Editing a nanobody against a Phenylobacterium response regulator

The target is a two-component system response regulator from Phenylobacterium, possibly a single domain of it.

Target sequence: MVPLSRELVVLVIDDNVGMRSIMTAVLRALGFSEIRLADDAIEAQKIIPHVKPDLIITDLKMPILDGVTFVRNLRADESNPFSEVPIIVATGHTEEKHVKACIAAGVDQFLAKPITGRALAERITRALSPDRQFVRVGDYNGPHRPMGRNYPSADVE

Starting nanobody, numbered sequentially along the chain: QVQLVESGGGLVQAGGSLRLSCAASGFKSDDTLMAWYRQAPGKEREWVAAISSDGIFKRYADSVKGRFTISRDNAKNTVYLQMNSLKPEDTAVYYCNVLEFGDTSEVYEYWGQGTQVTVSA

The predicted pose of the binder on its target:
């Protein structure tokens, strides 16, 4: 009998010690007990095959290899069994160009810093949704994003 | 200044129900992530359930899914754990946990004193 419950493994990639500590505390409060940490994208690439993450939360701006490039490389490697893992980018850099680059690289969710419990919980829920579909179409490798259909208008909020 | 007060624990027969409450006060922020943990004698503290500030995100440990329901009343700043179909394995001290999110990426963690739940066979 295959167990119906499994400890989900979350990999957090951020070069800031304080942010890794905050993320760990929030994830624990949300019920995630298997939390793995990496200081940068290079370390993350090395440990992914060993930690076998079910979710990646990564910073955008990192030394050596930035978050967009990290995600693009992971998504493009079809031989990697973790190439399709849900990815949340958490960043203080919320300019439209950065958001567009994350979307094009195949990021599932974008989370603005400073992090709130509500926002993180919401983004995790969307990233781990059973409705999530991963697609490889042209140069795009990432979650399916319906064309011409948007979320309901936020004209009152 | 921040205080968490759990209540609603007690002795109940297997198959019975209890409702735990955690009344919270002294927070400066409306953004709080509230959770229940439990610790049985000689065991590590284990996460039971969590609820986001708007009540939309709810998550449960597999051992309690379908039997326990977490909810909150933000007007009263209180989180609840409705425990149905209780089993002797649910016997533990139940703790309320709150993460308070500040304006500048600061997160503060608070714990209650705990309330005893005992489920007799």

All structures and outcomes here are computed by a structural model, so they are plausible but untested.

1. Q: The starting nanobody is the first baseline. Its CDR2 rests Phe57 on target Leu30 and Ala121, and Arg59 on target Phe32, while Ala35 and Asp103 graze target Ala29 and Pro114. What does Ala35Ser/Phe57Thr/Arg59Asn/Asp103Ser do to binding?
A: It is predicted to impair binding severely, with no reliable placement on the target. Shortening both CDR2 side chains probably uncovers a hydrophobic patch, though the edits cannot be judged separately.

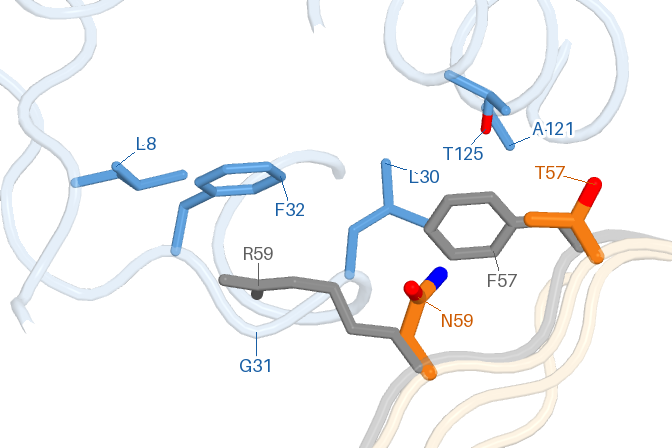
Arg59Asn and Phe57Thr are laid onto the earlier pose near target Leu30, Phe32 and Ala121, with old side chains gray, new ones orange and target residues blue. Here and below, any dashes link polar atoms that lie close in one sampled model; the text goes by what most predictions agree on, which may be fewer bonds.

2. Q: Binder Asp31, in CDR1, lies against target Thr116, Ala35 and Asn97 brush Ala29, and Phe57 covers Leu30 and Ala121. Say we engineer Asp31Asn/Ala35Ser/Phe57Gly/Asn97Ala: gain, loss or no real change?
A: A large predicted loss, with no dependable pose. Glycine removes the ring at 57 entirely, and neutralizing Asp31 may weaken attraction to nearby target Arg118.

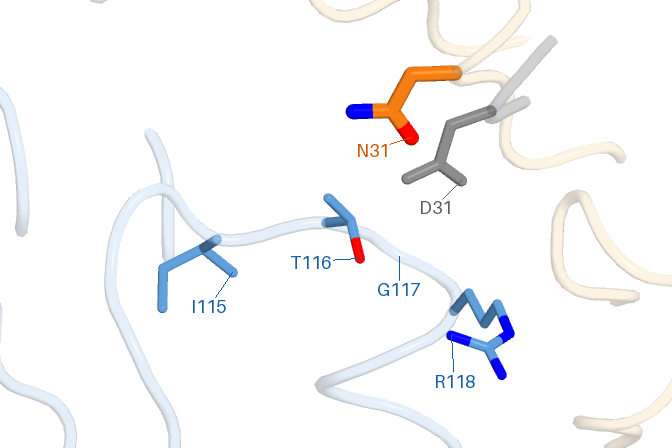
Asp31Asn is shown beside target Thr116, Gly117 and Arg118.

3. Q: Binder Leu33, in CDR1, meets target Ala29 and Leu30, Phe57 shares Leu30, and Ser52 has no lasting contact. If Leu33Gly/Ser52Asn/Phe57Met were made, would binding suffer?
A: Yes, badly, the model predicts, and no convincing complex forms. Target Leu30 plausibly loses cover from both positions, since glycine has no side chain and flexible methionine imitates a flat ring poorly.

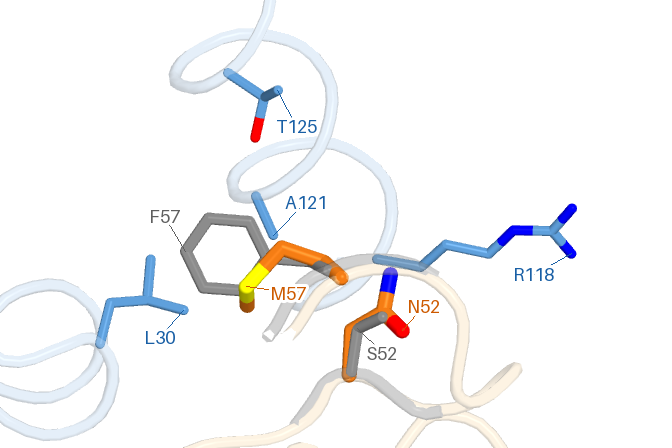
Phe57Met and Ser52Asn are laid onto the earlier pose near target Leu30, Arg118 and Ala121.

4. Q: In the binder's CDR3, Phe101 sits against target Val26, Thr116 and Gly117, and Ser105 skims Met19, Ile22 and Pro114. Phe57 lies on Leu30 and Ala121. Tighter or looser after Phe57Trp/Phe101Gln/Ser105Leu?
A: Much looser, by prediction, with the pose left uncertain. Glutamine brings a polar amide to nonpolar target Val26, and tryptophan may be too broad for position 57.

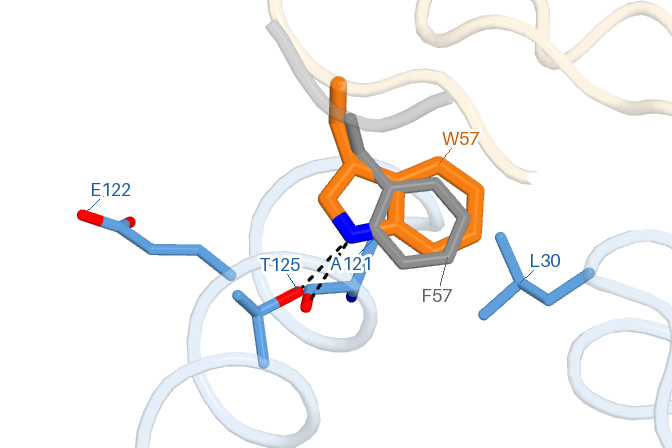
Phe57Trp is shown with target Leu30, Ala121 and Thr125.

5. Q: Binder Leu33 contacts target Ala29 and Leu30, which Ala50 just reaches. Phe101 meets Val26, and Ser105 grazes Ile22. What does Leu33Trp/Ala50Ile/Phe101Tyr/Ser105Trp do to binding?
A: It is expected to impair binding greatly, and the model cannot place the variant with confidence. Every edit adds bulk, so crowding against the target's helices is a reasonable guess.

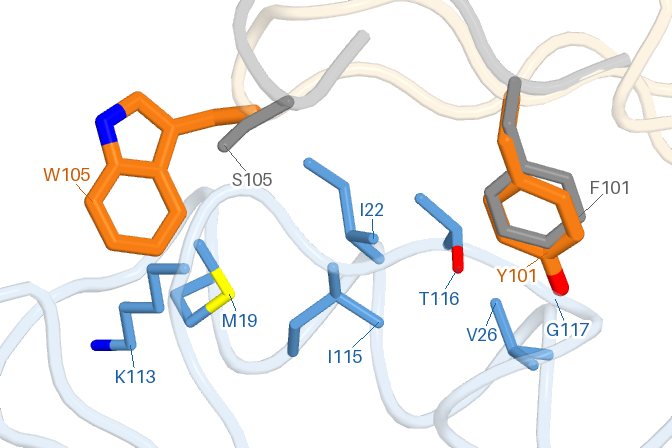
Ser105Trp and Phe101Tyr are laid onto the earlier pose near target Met19, Ile22, Val26 and Gly117.

6. Q: Binder Asp31 touches target Thr116 and Phe57 touches Leu30, while Ala35 and Ser105 lightly meet Ala29 and Pro114. Suppose we introduce Asp31Trp/Ala35Arg/Phe57Trp/Ser105Trp: gain, loss or little change?
A: A heavy computed loss, leaving no trustworthy pose. Light contact need not mean spare room: arginine at 35 may bury a charge, and the tryptophans may not fit.

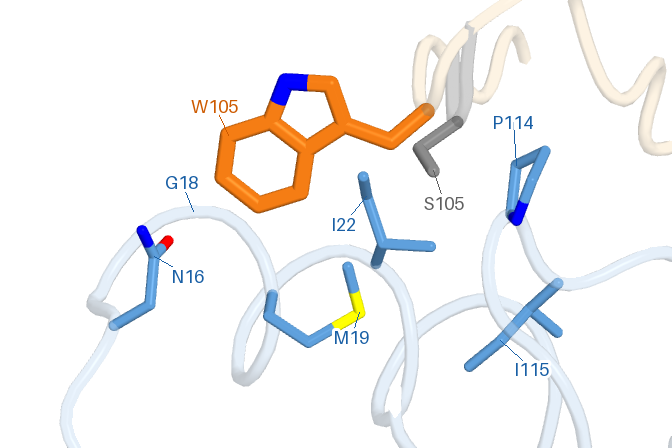
Ser105Trp is laid onto the earlier pose near target Met19, Ile22 and Pro114.

7. Q: Binder Leu99, in CDR3, rests on target Val26 and Ala29, and Arg59 on Phe32. Ala50 and Ser105 graze Leu30 and Ile22. Would binding suffer under Ala50Ser/Arg59Ile/Leu99His/Ser105Asp?
A: Yes, it is predicted to suffer greatly, and no clear binding mode emerges. The edits at 50, 99 and 105 increase polarity beside hydrophobic target residues, which probably makes burial costly.

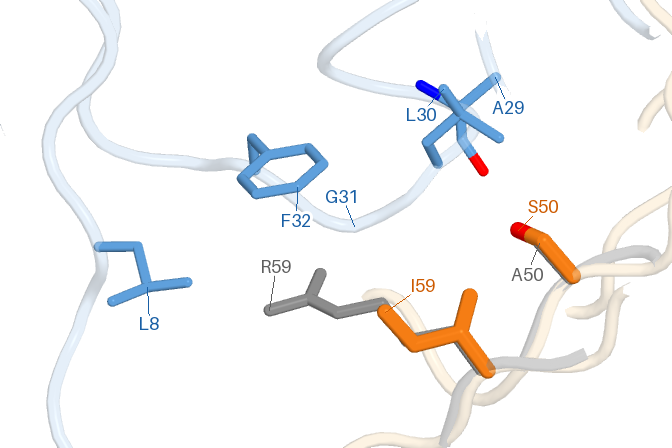
Arg59Ile and Ala50Ser are laid onto the earlier pose near target Ala29, Leu30 and Phe32.

8. Q: Binder Leu33 and Leu99 flank target Ala29, Ser52 has no steady partner, and Ser105 skims Pro114. Tighter or looser after Leu33Met/Ser52Phe/Leu99Trp/Ser105Trp?
A: Far looser in the model, which finds no reliable arrangement. The new side chains are all hydrophobic, suggesting that shape matters too, as large rings could hold the surfaces apart.

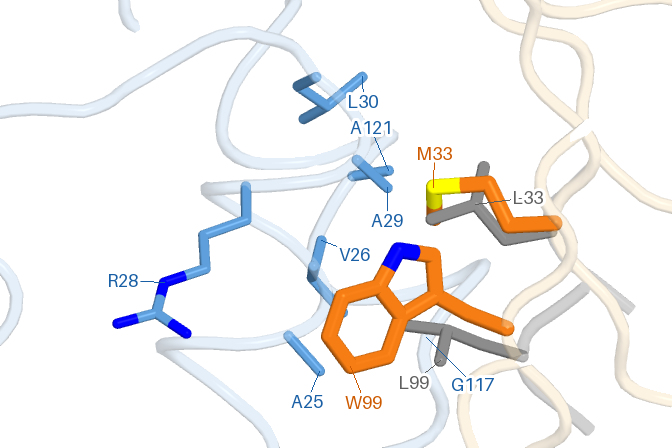
Leu33Met and Leu99Trp are shown with target Val26, Ala29 and Leu30.

9. Q: Binder Asp54, in CDR2, forms a salt bridge with target Arg118, Leu99 covers Val26 and Ala29, and Ser52 lacks a regular contact. What does Ser52Lys/Asp54Ala/Leu99Ser do to binding?
A: Predicted binding is strongly impaired, and the pose is unresolved. Alanine cannot form the salt bridge, lysine may repel target Arg118, and serine offers little hydrophobic surface.

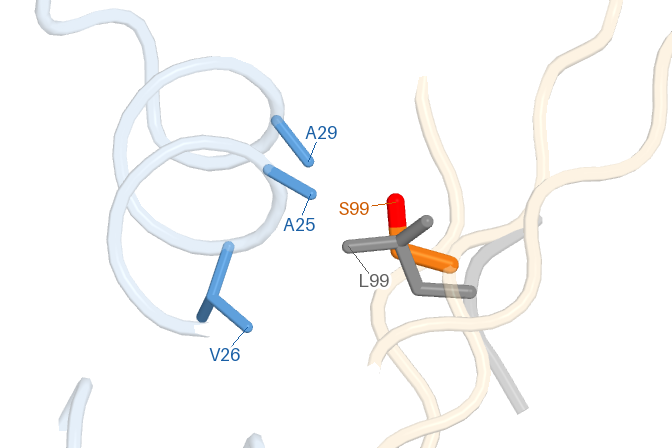
Leu99Ser is laid onto the earlier pose near target Ala25, Val26 and Ala29.

10. Q: Binder Ser53 brushes target Arg118, Phe101 lies against Val26, Thr116 and Gly117, and Thr104 makes no consistent contact. Say we make Ser53Thr/Phe101Tyr/Thr104Asp: gain, loss or no real change?
A: A large predicted loss, without a credible pose. Only position 101 is closely engaged beforehand, so its added hydroxyl is the leading suspect, although it is not tested alone.

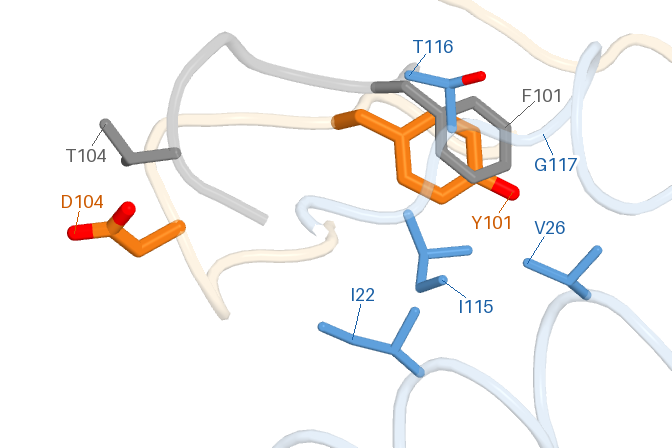
Phe101Tyr and Thr104Asp are shown with target Val26, Thr116 and Gly117.

11. Q: Binder Lys28 and Ser29 in CDR1, and Ile56 in CDR2, have no steady contact with the target. If Lys28Ile/Ser29Asn/Ile56Thr were made, would binding suffer?
A: Yes, predicted binding is plainly weaker. The new residues also stay clear of the target, while binder Phe101 picks up target Ile115. The contacts do not explain the decline.

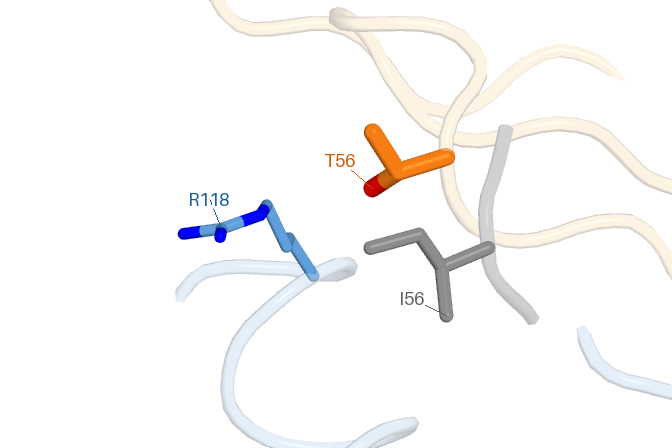
Ile56Thr is shown with target Arg118.

12. Q: Binder Leu33 touches target Ala29 and Leu30, whereas Lys28 and Ser52 have no lasting partners. Tighter or looser after Lys28Thr/Leu33Ile/Ser52Asp?
A: Much tighter, by prediction, and this variant becomes the baseline. Binder Ile33 keeps only target Leu30, Asp52 grazes Ala121, and Thr28 makes no steady contact. Elsewhere, binder Asp30 gains a salt bridge and a backbone hydrogen bond with target Arg118, and Asp31 bonds to the backbone of Gly117. A more negative binder and a reseated CDR1 may suit this helix tip, but no single edit can take the credit.

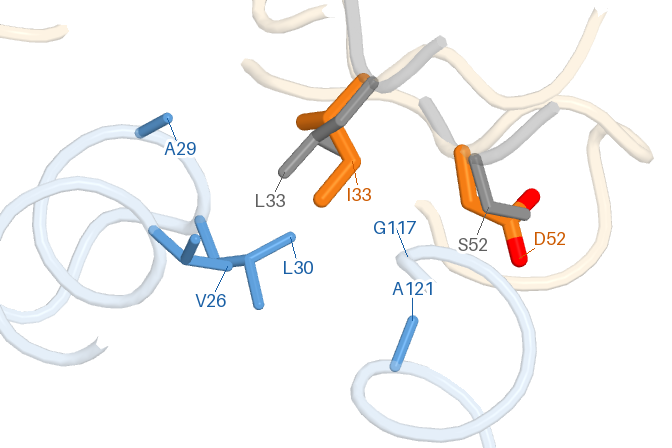
Leu33Ile and Ser52Asp are shown with target Ala29, Leu30 and Ala121.

13. Q: In the new baseline, binder Ile33 and Phe57 meet target Leu30, Asp52 skims Ala121, and Phe101 covers Val26, Thr116 and Gly117. What does Ile33Leu/Asp52Met/Phe57Ile/Phe101Asn do to binding?
A: It is predicted to impair binding severely, with no settled pose. The starting design already accommodates leucine at 33, so losing both rings, and perhaps the charge at 52, is the likelier cause.

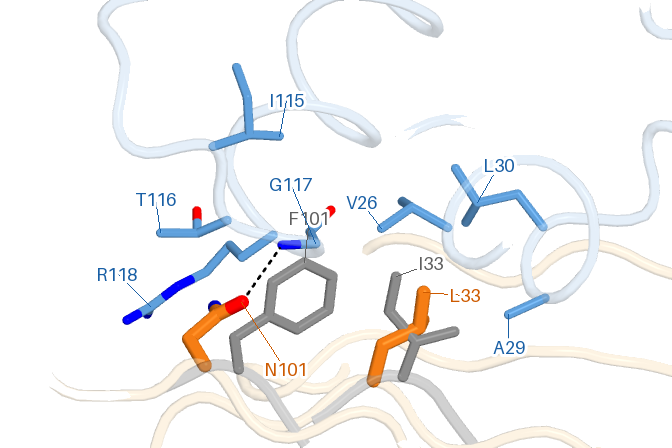
Phe101Asn and Ile33Leu are shown with target Val26, Leu30 and Gly117.

14. Q: Binder Ser53 now hydrogen-bonds to target Arg118, Thr104 grazes Pro114, and Ser29 and Lys58 have no steady contact. Suppose we engineer Ser29Tyr/Ser53Thr/Lys58Ile/Thr104Glu: gain, loss or little change?
A: A clear predicted gain, and these edits join the baseline. Binder Thr53 leans on target Arg118 in place of the hydrogen bond, Glu104 still grazes Pro114, and Tyr29 and Ile58 remain unengaged. Binder Phe57 gains target Phe32, Asp31 shifts from Thr116 to Gly117, and Arg59 loses a hydrogen bond to the Leu30 backbone. Snugger CDR2 packing may be responsible. Thr53 also appears in variant 10, which strengthens the suspicion of Tyr101 there.

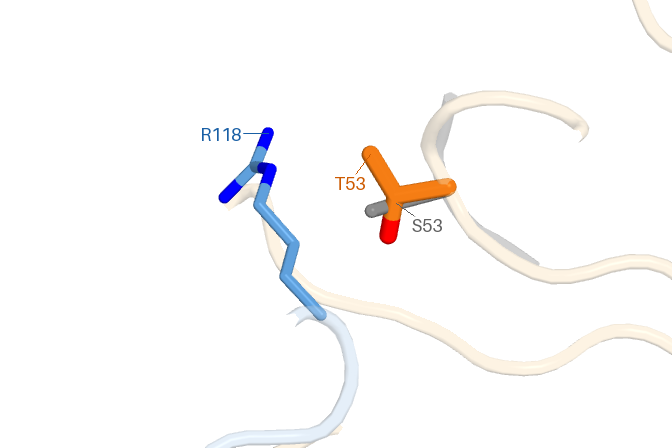
Ser53Thr is shown with target Arg118.

15. Q: Binder Asp31 hydrogen-bonds to the backbone of target Gly117 and Arg118, Asp52 lies against Ala121, and Asp54 pairs with Arg118. Would binding suffer with Asp31Pro/Asp52Asn/Asp54Val?
A: Yes, the model predicts a steep decline and cannot dock the variant reliably. The edits strip negative charge from around target Arg118. The start of a helix exposes backbone NH groups, which aspartate can cap and proline cannot, probably adding to the cost.

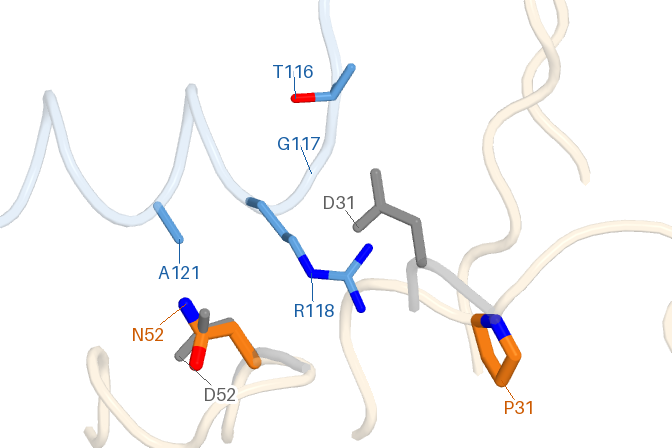
Asp31Pro and Asp52Asn are laid onto the earlier pose near target Gly117, Arg118 and Ala121.

16. Q: At the binder's CDR3 tip, Asp103 has no steady contact, Glu104 brushes target Pro114, and Ser105 rests on Pro114 while hydrogen-bonding to the Ile115 backbone. Tighter or looser after Asp103Pro/Glu104Gly/Ser105Asn?
A: Neither, really: predicted binding is about the same, and the baseline stays. Binder Pro103 stays clear, Gly104 still brushes target Pro114, and Asn105 keeps serine's contacts while adding Met19. The tip seems tolerant when these contacts survive.

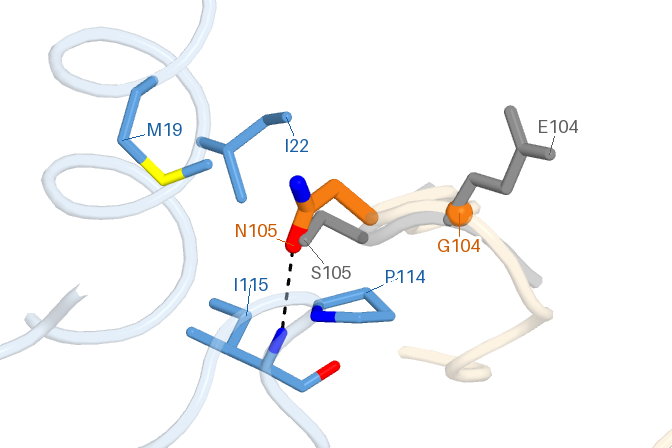
Ser105Asn and Glu104Gly are shown with target Met19, Pro114 and Ile115.

17. Q: Binder Phe57 spans target Leu30, Phe32, Ala121 and Ile124, Leu99 meets Val26 and Ala29, and Phe101 meets Val26, Thr116 and Gly117. What does Phe57Tyr/Leu99Val/Phe101Tyr do to binding?
A: It is predicted to impair binding greatly, and the pose shifts. Binder Tyr57 retains only target Ala121, Val99 trades Val26 for Ala25, and Tyr101 keeps Val26 and Thr116 while hydrogen-bonding to the Gly117 backbone. Binder Ile33 gains target Val26 and Ala29, and Arg59 regains its bond to Leu30, but Asp30 loses its salt bridge and Asp31 its hold on Gly117. Tyr101 may displace Asp31, and the hydroxyl at 57 probably suits a nonpolar site poorly.

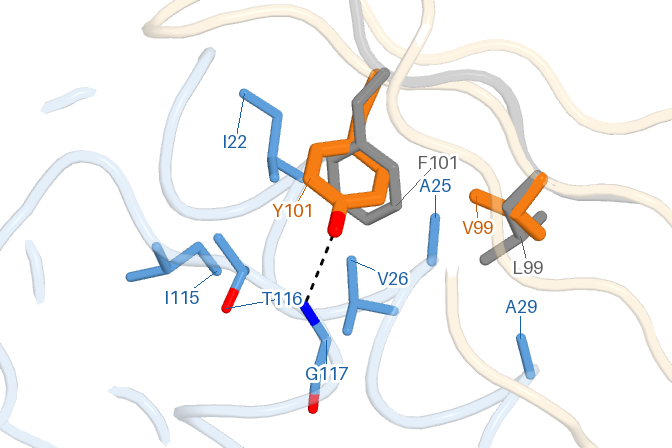
Phe101Tyr and Leu99Val are shown near target Ala25, Val26 and Gly117, with the old binder laid onto the new pose.

18. Q: Binder Asp31 bonds to the backbone of target Gly117 and Arg118, Asp54 pairs with Arg118, Phe101 covers Val26, and Ser105 bonds to the Ile115 backbone. Say we make Asp31Glu/Asp54Asn/Phe101Asp/Ser105Thr: gain, loss or no real change?
A: A large predicted loss, with no dependable complex. Aspartate at 101 would put a charge against target Val26, asparagine cannot form the salt bridge, and glutamate may overreach the helix tip. The baseline stays.

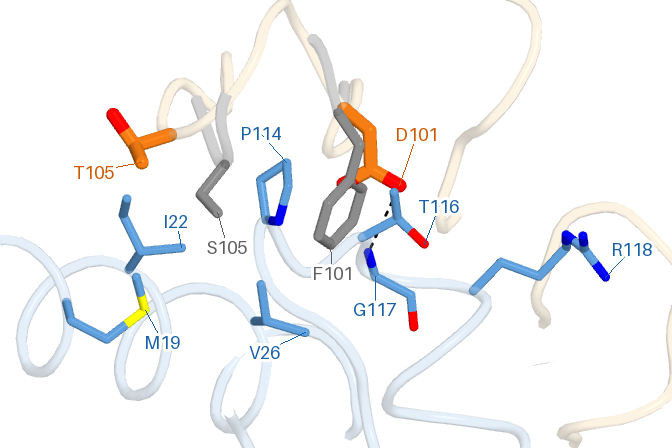
Phe101Asp and Ser105Thr are shown with target Val26, Pro114 and Gly117.

The best design overall is variant 14, which combines Lys28Thr/Leu33Ile/Ser52Asp with Ser29Tyr/Ser53Thr/Lys58Ile/Thr104Glu. It is predicted to bind far better than the start, and its interface is modelled with confidence.

Final sequence: QVQLVESGGGLVQAGGSLRLSCAASGFTYDDTIMAWYRQAPGKEREWVAAIDTDGIFIRYADSVKGRFTISRDNAKNTVYLQMNSLKPEDTAVYYCNVLEFGDESEVYEYWGQGTQVTVSA

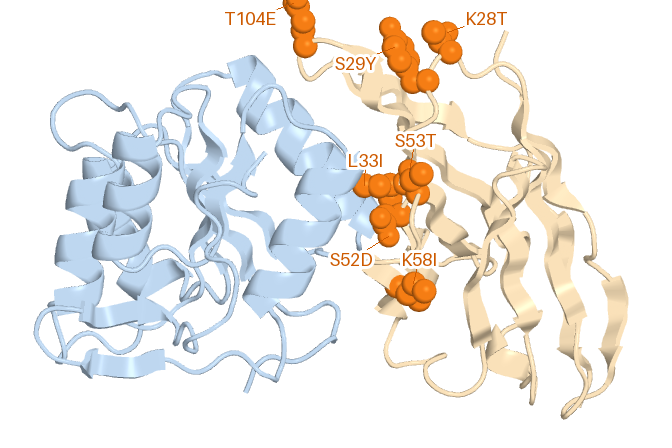
The whole final complex shows the target in pale blue, the binder in pale orange and the side chains that differ from the start as orange spheres.

What does this target want from a binder? The predictions favor closely fitted hydrophobic side chains over its helices: binder Phe57 on target Leu30, Phe32, Ala121 and Ile124, Phe101 on Val26, Thr116 and Gly117, Leu99 on Val26 and Ala29, Ile33 on Leu30, and Val107 on Ile22 and Val26. Binder framework residues Tyr37 and Trp47, never edited, hydrogen-bond to the backbone of target Arg28 and Ala29.

Around target Gly117 and Arg118, the predictions favor short acidic side chains: binder Asp30 and Asp54 for salt bridges, Asp31 for the backbone, and Asp52 nearby. At binder position 105, serine or asparagine preserves the hydrogen bond to target Ile115, while 103 and 104 appear more forgiving.

The predictions argue against removing those aspartates, putting bulky side chains at binder positions 33 or 105, or replacing Phe57, Leu99 or Phe101, even with close relatives. Because every variant combines several edits, these preferences for individual positions remain inferences.